Mutations in a nanobody against an OmpR/PhoB-type domain-containing protein

The target is an OmpR/PhoB-type domain-containing protein from Actinomycetes, or possibly one domain of it.

Target sequence: MDGVPVERWRAGKARNLFQFLVLNRGHVVPRERLYEVLWPDSDTDRSTSLKVAAHALRQILGSCPGGTGVEIVYQDVGYLLRCAEICIDTEEFEAAVDAAREAERTGDTGAALAAHHRAISLYQGDFLNGETADWVDEQRQWTRAMVLRSLHHLRADAMLRDDPRAVVTWCRRILSVDPYQEEAYQNLLVVHGMLGELGQVRSWYDLCVQRLRDGLDVGPTGRTRQIRDLALTGRLRGRRASAPRPASPRRPAARGLQPLSLTA

Starting nanobody, numbered sequentially along the chain: QLQLVESGGGLVQAGGSLRLSCTASGRSNYMGWFRQGPGKEREFVALIDFSDDIAYYADSVKGRFTISRDNAKNTLYLQMNSLKSEDTAVYYCAAGDAFFIFSELNDYWGKGTRVTVSS

Predicted starting complex, target first:
């Protein structure tokens, strides 16, 4: 964050304190709330521990060349993070999500898509990646759900506009957030099948099988296998959601060669 | 087995309005409408994603048609306003998944209801 090296953030309560204050940017967080969040076991002298963490955090923030615009102040009964930058992303993200929902309720498709684009542009990755505290995990799940919702709408719009390359882009973004979302793989199989890119159909199907097996110990659904088969036999080639096309009386059986897998 | 029964078709003057209904025997994640005009392929009209109640429309009907549902009655509606002669078609209720707009990928279809728009 703000150019501070990750190694300085991995240990100790200073990192946790900063992350929680970022979540509550612009508001004084009472000491008692910080005690509950950062020292839930209450075995330690939490007042001294909080002062030590706040001092350490100030030292870290003060060591950033060029200034971050971020500072920690003690005010009234707790700590306040003041910053002009990056910390606002959570509040701006929530505003973009709310704007998208409002535009959808009023039927303003242009505003809804713009708000969804803004929401995904504000997403910087998992909230507090690597943290396991319950409140962090709840916030992470909410943020992921909202990003996935926005990506879903952008993908659906791309499909309706007959823009298969945009569908691929959004599906890859979805899988970077949730690698087990089978619907995203299904969309990839469909659009690559429409484009006649049979090597891509095989590659995405194989990756889907691998990830579901490795992560969830299951195979893909029958629907996913049906879509694969339609794509590989050429049944999806040339189909478009928005363009009229003459019905093909018979679709030729296409047997594509399996492309070599991409190695990471 | 999901069953879909449409109603509300009929003859209407251009510029008029009509409301189609579809009663379903159960739920599906995506439900909506297709239509087939004389000598044309069946084409997508509208769908609703039941997970978040977001509706999607074909460009040719956007702003004129509204899809909605009544969960208590398991009924899907298509309100069609400002009707044009090119809206003349048999309208089909359908149920499917995220690939609803591809008619080949939908497993559940109603029998259809005819809408005729006269000039």
């Amino acid at each position: 964050m703000d150019g501070v090296p990750v190694e300085r953030w991995r240990a100790g309560k200073a990192r946790n304190l900063f992350q929680f204050l970022v979540l509550n940017r612009g508001h004084v967080v009472p000491r008692e709330r910080l005690y509950e969040v950062l020292w839930p076991d209450s075995d330690t002298d939490r007042s001294t521990s909080l002062k030590v963490a706040a001092h350490a955090l100030r030292q870290i923030l003060g060591s950033c060349p060029g200034g971050t615009g971020v500072e920690i102040v003690y005010q009234d009964v707790g700590y306040l993070l003041r910053c002009a930058e990056i910390c606002i992303d959570t509040e701006e993200f929530e505003a973009a999500v709310d704007a998208a929902r409002e535009a959808e309720r009023t039927g303003d498709t242009g505003a809804a898509l713009a708000a969804h684009h803004r929401a995904i542009s504000l997403y910087q990755g998992d909230f507090l990646n690597g943290e396991t505290a319950d409140w962090v995990d709840e916030q992470r799940q909410w943020t992921r759900a909202m990003v996935l919702r926005s990506l879903h709408h952008l993908r659906a719009d791309a499909m309706l506009r007959d823009d298969p390359r945009a569908v691929v882009t959004w599906c890859r973004r979805i899988l970077s957030v949730d690698p087990y979302q089978e619907e995203a793989y299904q969309n990839l199989l469909v659009v690559h099948g429409m484009l006649g890119e049979l090597g891509q159909v095989r590659s995405w199907y194989d990756l889907c099988v691998q990830r579901l097996r490795d992560g969830l110990d299951v195979g893909p659904t029958g629907r996913t296998r049906q879509i694969r088969d339609l794509a590989l036999t050429g049944r999806l080639r040339g189909r478009r959601a928005s363009a009229p096309r003459p019905a093909s009386p018979r679709r030729p059986a296409a047997r594509g060669l399996q492309p070599l897998s991409l190695t990471a | 087995q999901l069953q879909l029964v449409e109603s509300g078709g009929g003859l209407v003057q251009a510029g008029g309005s009509l409301r189609l209904s579809c009663t379903a025997s159960g739920r599906s994640n995506y439900m909506g409408w297709f239509r087939q005009g004389p000598g044309k392929e069946r084409e997508f009209v509208a769908l609703i994603d039941f997970s978040d109640d977001i509706a999607y429309y074909a460009d040719s009907v956007k702003g004129r048609f509204t899809i909605s549902r009544d969960n208590a009655k398991n009924t899907l509606y298509l309100q069609m306003n400002s009707l044009k002669s090119e809206d003349t078609a048999v309208y089909y209720c359908a149920a499917g998944d995220a690939f609803f707009i591809f008619s080949e990928l939908n497993d559940y279809w109603g029998k259809g209801t005819r809408v005729t728009v006269s000039s």

All structures and effects on binding described here are computed predictions rather than measurements.

The first candidate carries N106Y in the binder's CDR3 loop, and the model finds it far more likely to bind than the starting design. Asn106 has no stable contact with the target, and Tyr106 only grazes target Arg223, so direct contact does not explain the gain. The binder repositions: its Asp52 gains a salt bridge to target Arg149, its Asp97 loses one to target Arg223, and its Phe99 trades packing against target Gln186 and Asn187 for Ala156 and Leu160. This candidate becomes the reference.

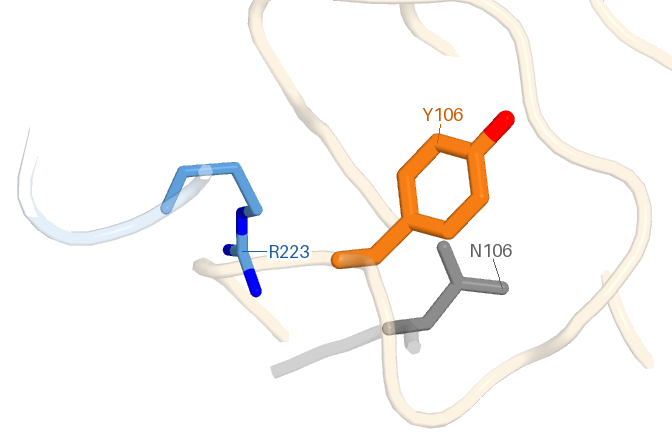
N106Y beside target Arg223, with the old side chain in gray, the new one in orange and the target in blue. Dashes in these pictures mark polar contacts in a single prediction; a bond that most other predictions lack is treated as absent in the text.

With F99N, also in CDR3, predicted binding is far less likely than for the reference. Phe99 lies against the nonpolar helical residues Ala156, Met159 and Leu160 of the target, while its backbone hydrogen-bonds to target Glu183. The variant cannot be placed reliably, plausibly because a small polar amide is a poor cover for this hydrophobic patch. Phe99 stays.

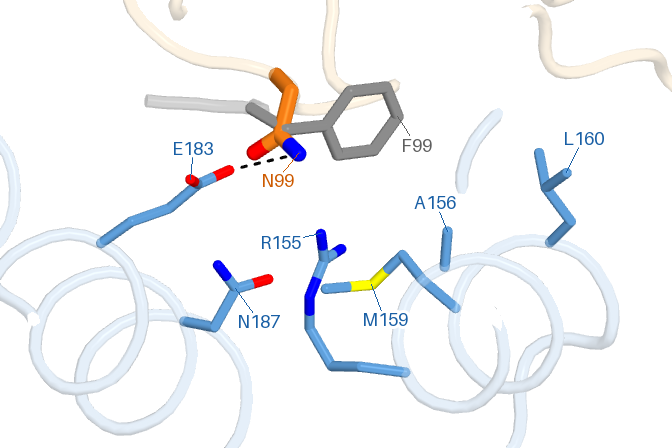
F99N with target Arg155, Ala156, Met159, Leu160, Glu183 and Asn187.

F99T puts threonine at the same position and leaves the binder far less likely to bind, by the model. Thr99 loses the ring's helical contacts and merely brushes target Ala241. In the altered pose, binder Phe102 reaches target Arg240, but binder Ala98 leaves target Glu183. A short, branched side chain appears unable to replace the phenyl ring, and the reference is unchanged.

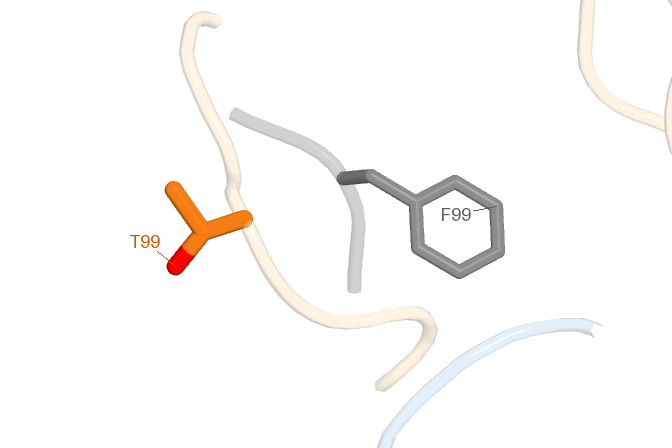
F99T, with the earlier binder superimposed on the new pose and no target residue near enough to draw.

The CDR2 mutation D52G lowers the predicted likelihood of binding. Asp52 forms a salt bridge with target Arg149 and a hydrogen bond with His153, one turn along the same helix. Glycine holds neither, and the binder moves. The carboxylate probably helps anchor the loop to this polar, basic patch, and it is kept.

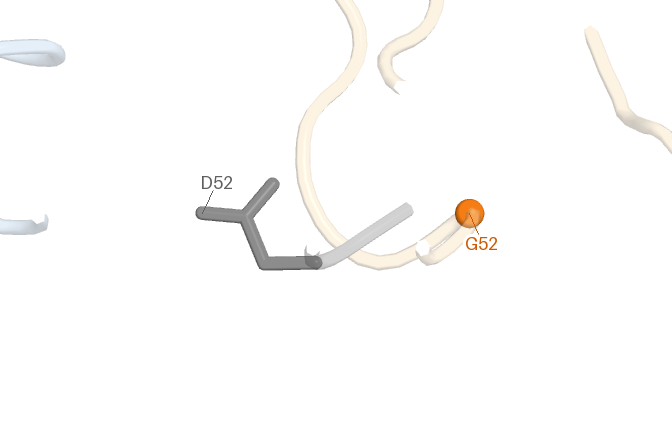
D52G, with the earlier binder overlaid on the new pose and no target residue within drawing range.

A candidate with Y106D is far less likely to bind in the model and is set aside. Tyr106 makes only glancing contact with target Arg223, yet with aspartate there is no dependable pose. An acid near an arginine might look favorable, but proximity does not guarantee a salt bridge. The small contact lost cannot account for so large a drop.

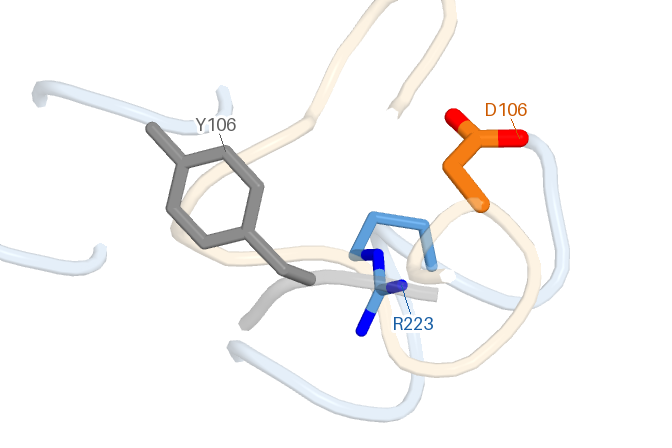
Y106D near target Arg223, with the variant superimposed on the reference pose.

In CDR1, Y30N makes modelled binding much less likely. Tyr30 only lightly touches target Glu183 in this reference, and the asparagine variant has no reliable placement. The contacts leave the size of the effect unexplained, although the tyrosine may help support the neighboring binder loops. Tyr30 is retained.

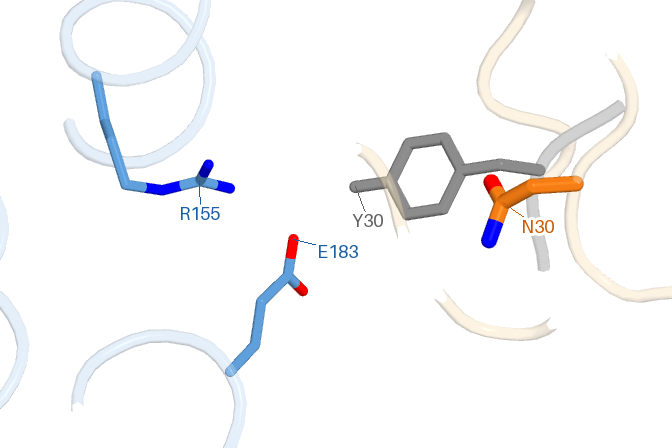
Y30N with target Arg155 and Glu183, the variant overlaid on the reference pose.

Y106P gives a candidate that the model considers about as likely to bind as the reference. Proline, like tyrosine, just grazes target Arg223. The pose adjusts, adding contacts such as a hydrogen bond from binder Asp49 to target His152 and losing others, including those of binder Phe100 with target Gln186 and Val190. Since tyrosine and proline both fare well where asparagine and aspartate do not, this position may act through loop shape. The reference keeps Tyr106.

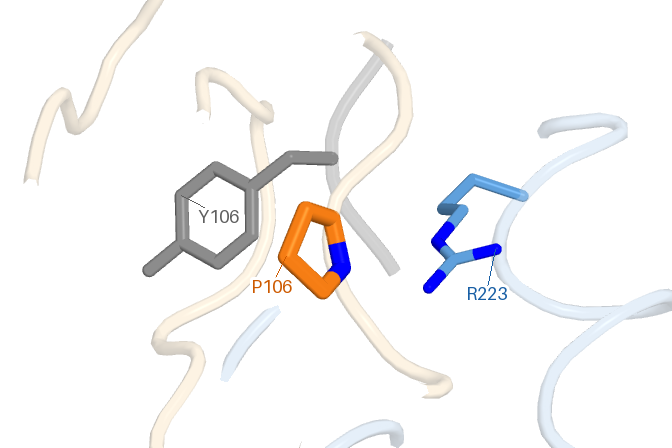
Y106P beside target Arg223.

Binding is predicted to be less likely with F100I in CDR3. Phe100 rests against target Gln186, Val190 and Ile227, bridging two helical segments. Ile100, in a shifted pose, only skims the latter two. Hydrophobic character alone seems insufficient without the reach and flat face of the ring, so Phe100 remains.

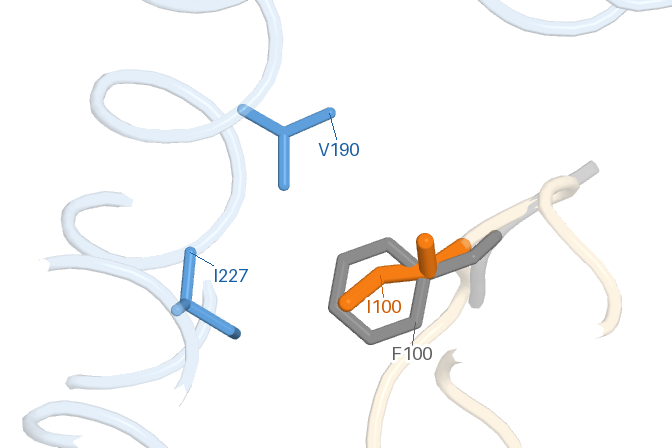
F100I with target Val190 and Ile227, the earlier binder superimposed on the new pose.

The next candidate combines E104H and D107W in CDR3 and is, by the model, far less likely to bind. Binder Glu104 and Asp107 form salt bridges with target Arg239 and Arg223, respectively, whereas neither replacement keeps a stable contact. Binder Phe100 also slides from target Gln186 and Ile227 toward Met159 and Asn187. Lost charge pairing is a likely cause, though the two mutations cannot be judged separately. Both acids stay.

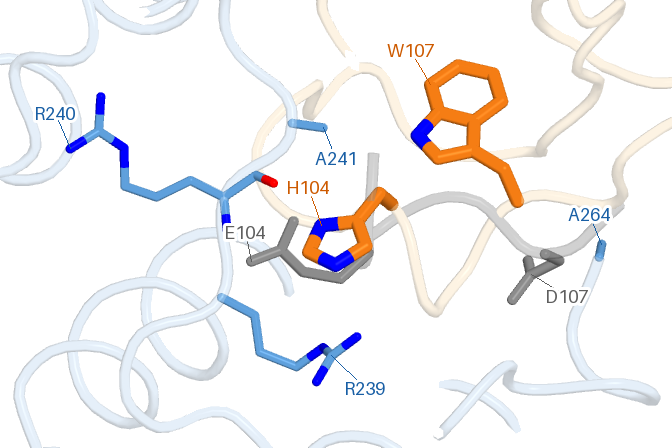
E104H and D107W with target Arg239, Arg240, Ala241 and Ala264, the earlier binder overlaid on the new pose.

F102W, in the middle of CDR3, raises the predicted likelihood of binding. Phe102 contacts target Val190, Met194 and Arg239. Trp102 keeps these, adds Met159 and Ala241, and hydrogen-bonds to the backbone of target Arg240. The larger indole appears to fill the space between the target's helices and loop more fully. As the pose adjusts, binder Phe99 exchanges target Leu160 for Arg155 and gains a backbone hydrogen bond to Asn187, while binder Ile101 takes up Leu160. This candidate is the new reference.

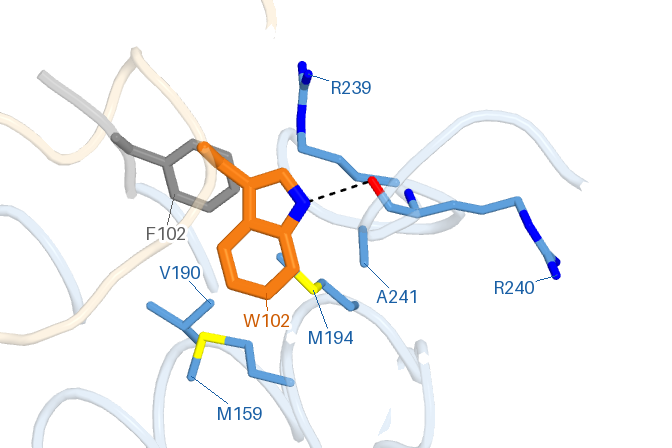
F102W among target Met159, Val190, Met194, Arg239, Arg240 and Ala241.

Y30F removes a hydroxyl from CDR1, and the model rates the result far less likely to bind. In the current reference, Tyr30 both lies against target Glu183 and hydrogen-bonds to it. Phe30 cannot form that bond and scarcely reaches the glutamate, and binder Phe99 and Phe100 lose contacts as the pose moves. Taken with Y30N, this suggests that the position needs a polar group held at the length of a tyrosine. The mutation is dropped.

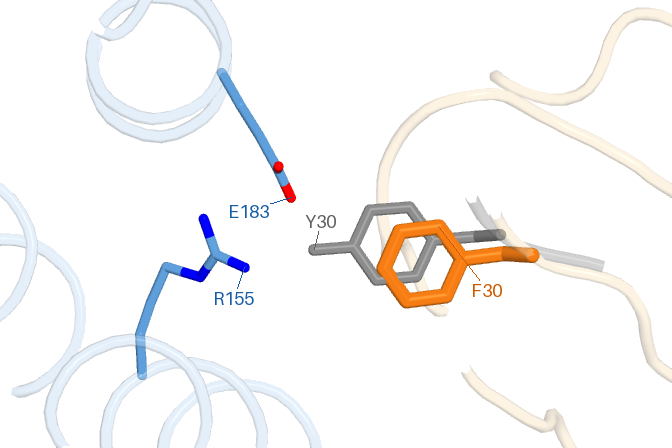
Y30F with target Arg155 and Glu183.

Together, I101V and E104F make the binder less likely to bind in the model. The shorter Val101 keeps target Met159 and Leu160 but loses Ala241. Binder Phe104 lies against target Leu236 and Arg239, giving up the glutamate's salt bridge to that arginine, and binder Tyr30 and Phe99 also shed contacts. The new packing apparently does not offset these losses, but neither mutation is tested alone. Neither is carried forward.

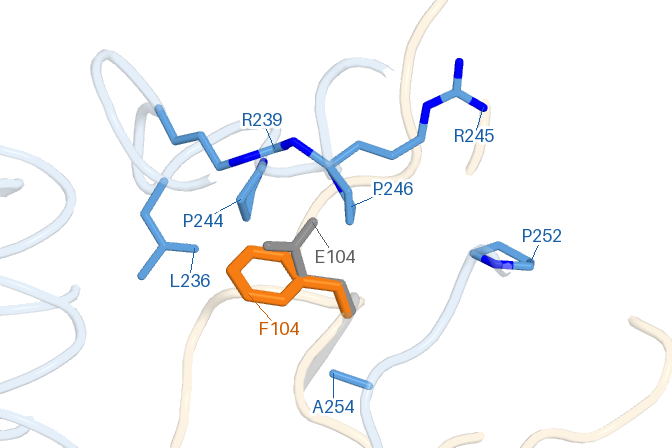
E104F with target Leu236, Arg239 and nearby residues including Pro244 and Arg245, the earlier binder superimposed on the new pose.

Pairing I54S in CDR2 with D97F in CDR3 gives a candidate predicted to be more likely to bind. Ile54 sits against the target's Glu104 and His153, whereas Ser54 hydrogen-bonds to His153, and a small hydroxyl may suit these polar surroundings better. Binder position 97 only brushes target Glu183, whether as aspartate or phenylalanine. The gain cannot be assigned to either mutation alone, and both enter the reference.

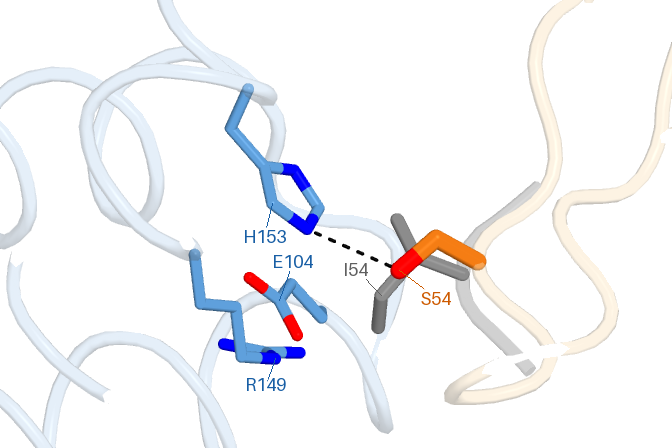
I54S with target Glu104, Arg149 and His153.

With F99Y and F100W in CDR3, the modelled likelihood of binding falls sharply. In the reference, Phe99 fits against target Arg155, Ala156 and Met159, and Phe100 against target Gln186, Val190 and Ile227. The variant yields no trustworthy pose. Added bulk or polarity may be hard to accommodate at one or both sites, and the two phenylalanines are kept.

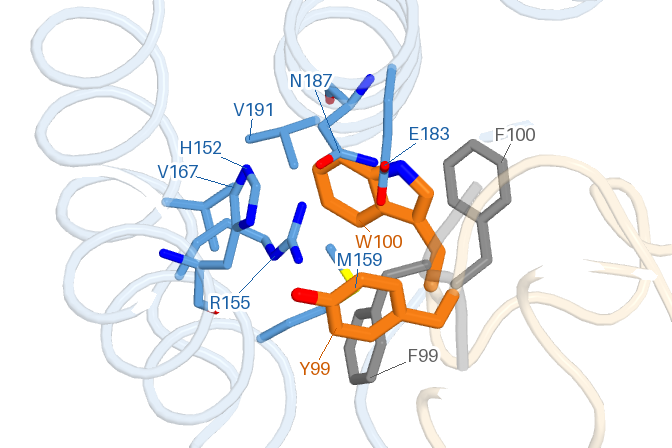
F99Y and F100W with target residues including Arg155, Met159, Glu183 and Asn187, the variant overlaid on the reference pose.

The single mutation F99W leaves the binder far less likely to bind, according to the model. Trp99 still meets target Ala156 and Met159, but loses Arg155 and the backbone hydrogen bonds to Glu183 and Asn187. The binder shifts, breaking the hydrogen bond from its Tyr56 to target His153 and the contacts of its Ala98 with Glu183 and Phe100 with Gln186. The indole is probably too large for this site, and Phe99 stays.

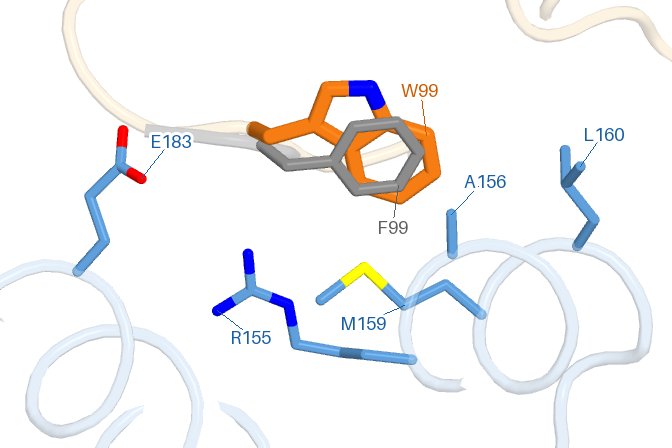
F99W with target Arg155, Ala156, Met159, Leu160 and Glu183.

The best design of the series carries I54S, D97F, F102W and N106Y. The model places it on the target with confidence and finds it far more likely to bind than the starting design.

Final sequence: QLQLVESGGGLVQAGGSLRLSCTASGRSNYMGWFRQGPGKEREFVALIDFSDDSAYYADSVKGRFTISRDNAKNTLYLQMNSLKSEDTAVYYCAAGFAFFIWSELYDYWGKGTRVTVSS

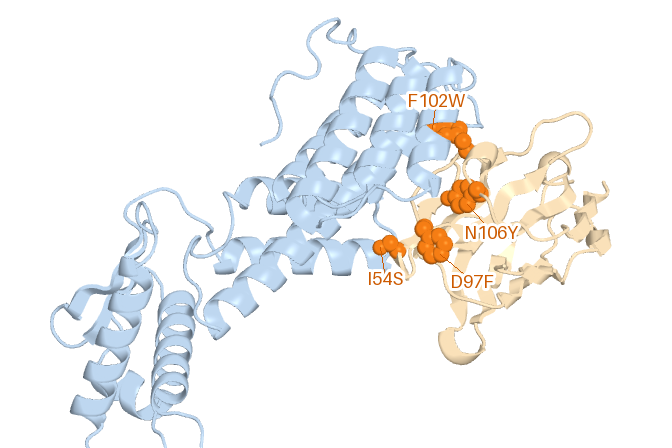
The final complex, with the target in pale blue, the binder in pale orange and the side chains that differ from the start as orange spheres.

Against this target, the predictions favor a hydrophobic CDR3 segment covering the helical surface around target Ala156, Met159, Leu160, Val190, Met194 and Ile227. Side-chain size matters by position. Binder position 99 favors phenylalanine over both smaller polar residues and tryptophan, position 100 favors phenylalanine over isoleucine, and position 102 does better with tryptophan. Binder Ile101, Phe44 and Tyr56 complete the cover over target Leu160.

Around this core, the predictions favor matched polar partners: binder Tyr30 for target Glu183, and acids at binder positions 52, 104 and 107 for target Arg149, Arg239 and Arg223, respectively. The evidence for the last two acids comes only from paired mutations, as does that for Ser54 and Phe97. Position 106 does well with tyrosine or proline despite having little direct contact. The changes to avoid, by the model, are asparagine or aspartate at 106, loss of the Tyr30 hydroxyl, removal of the salt-bridging acids, and resizing the rings at 99 and 100.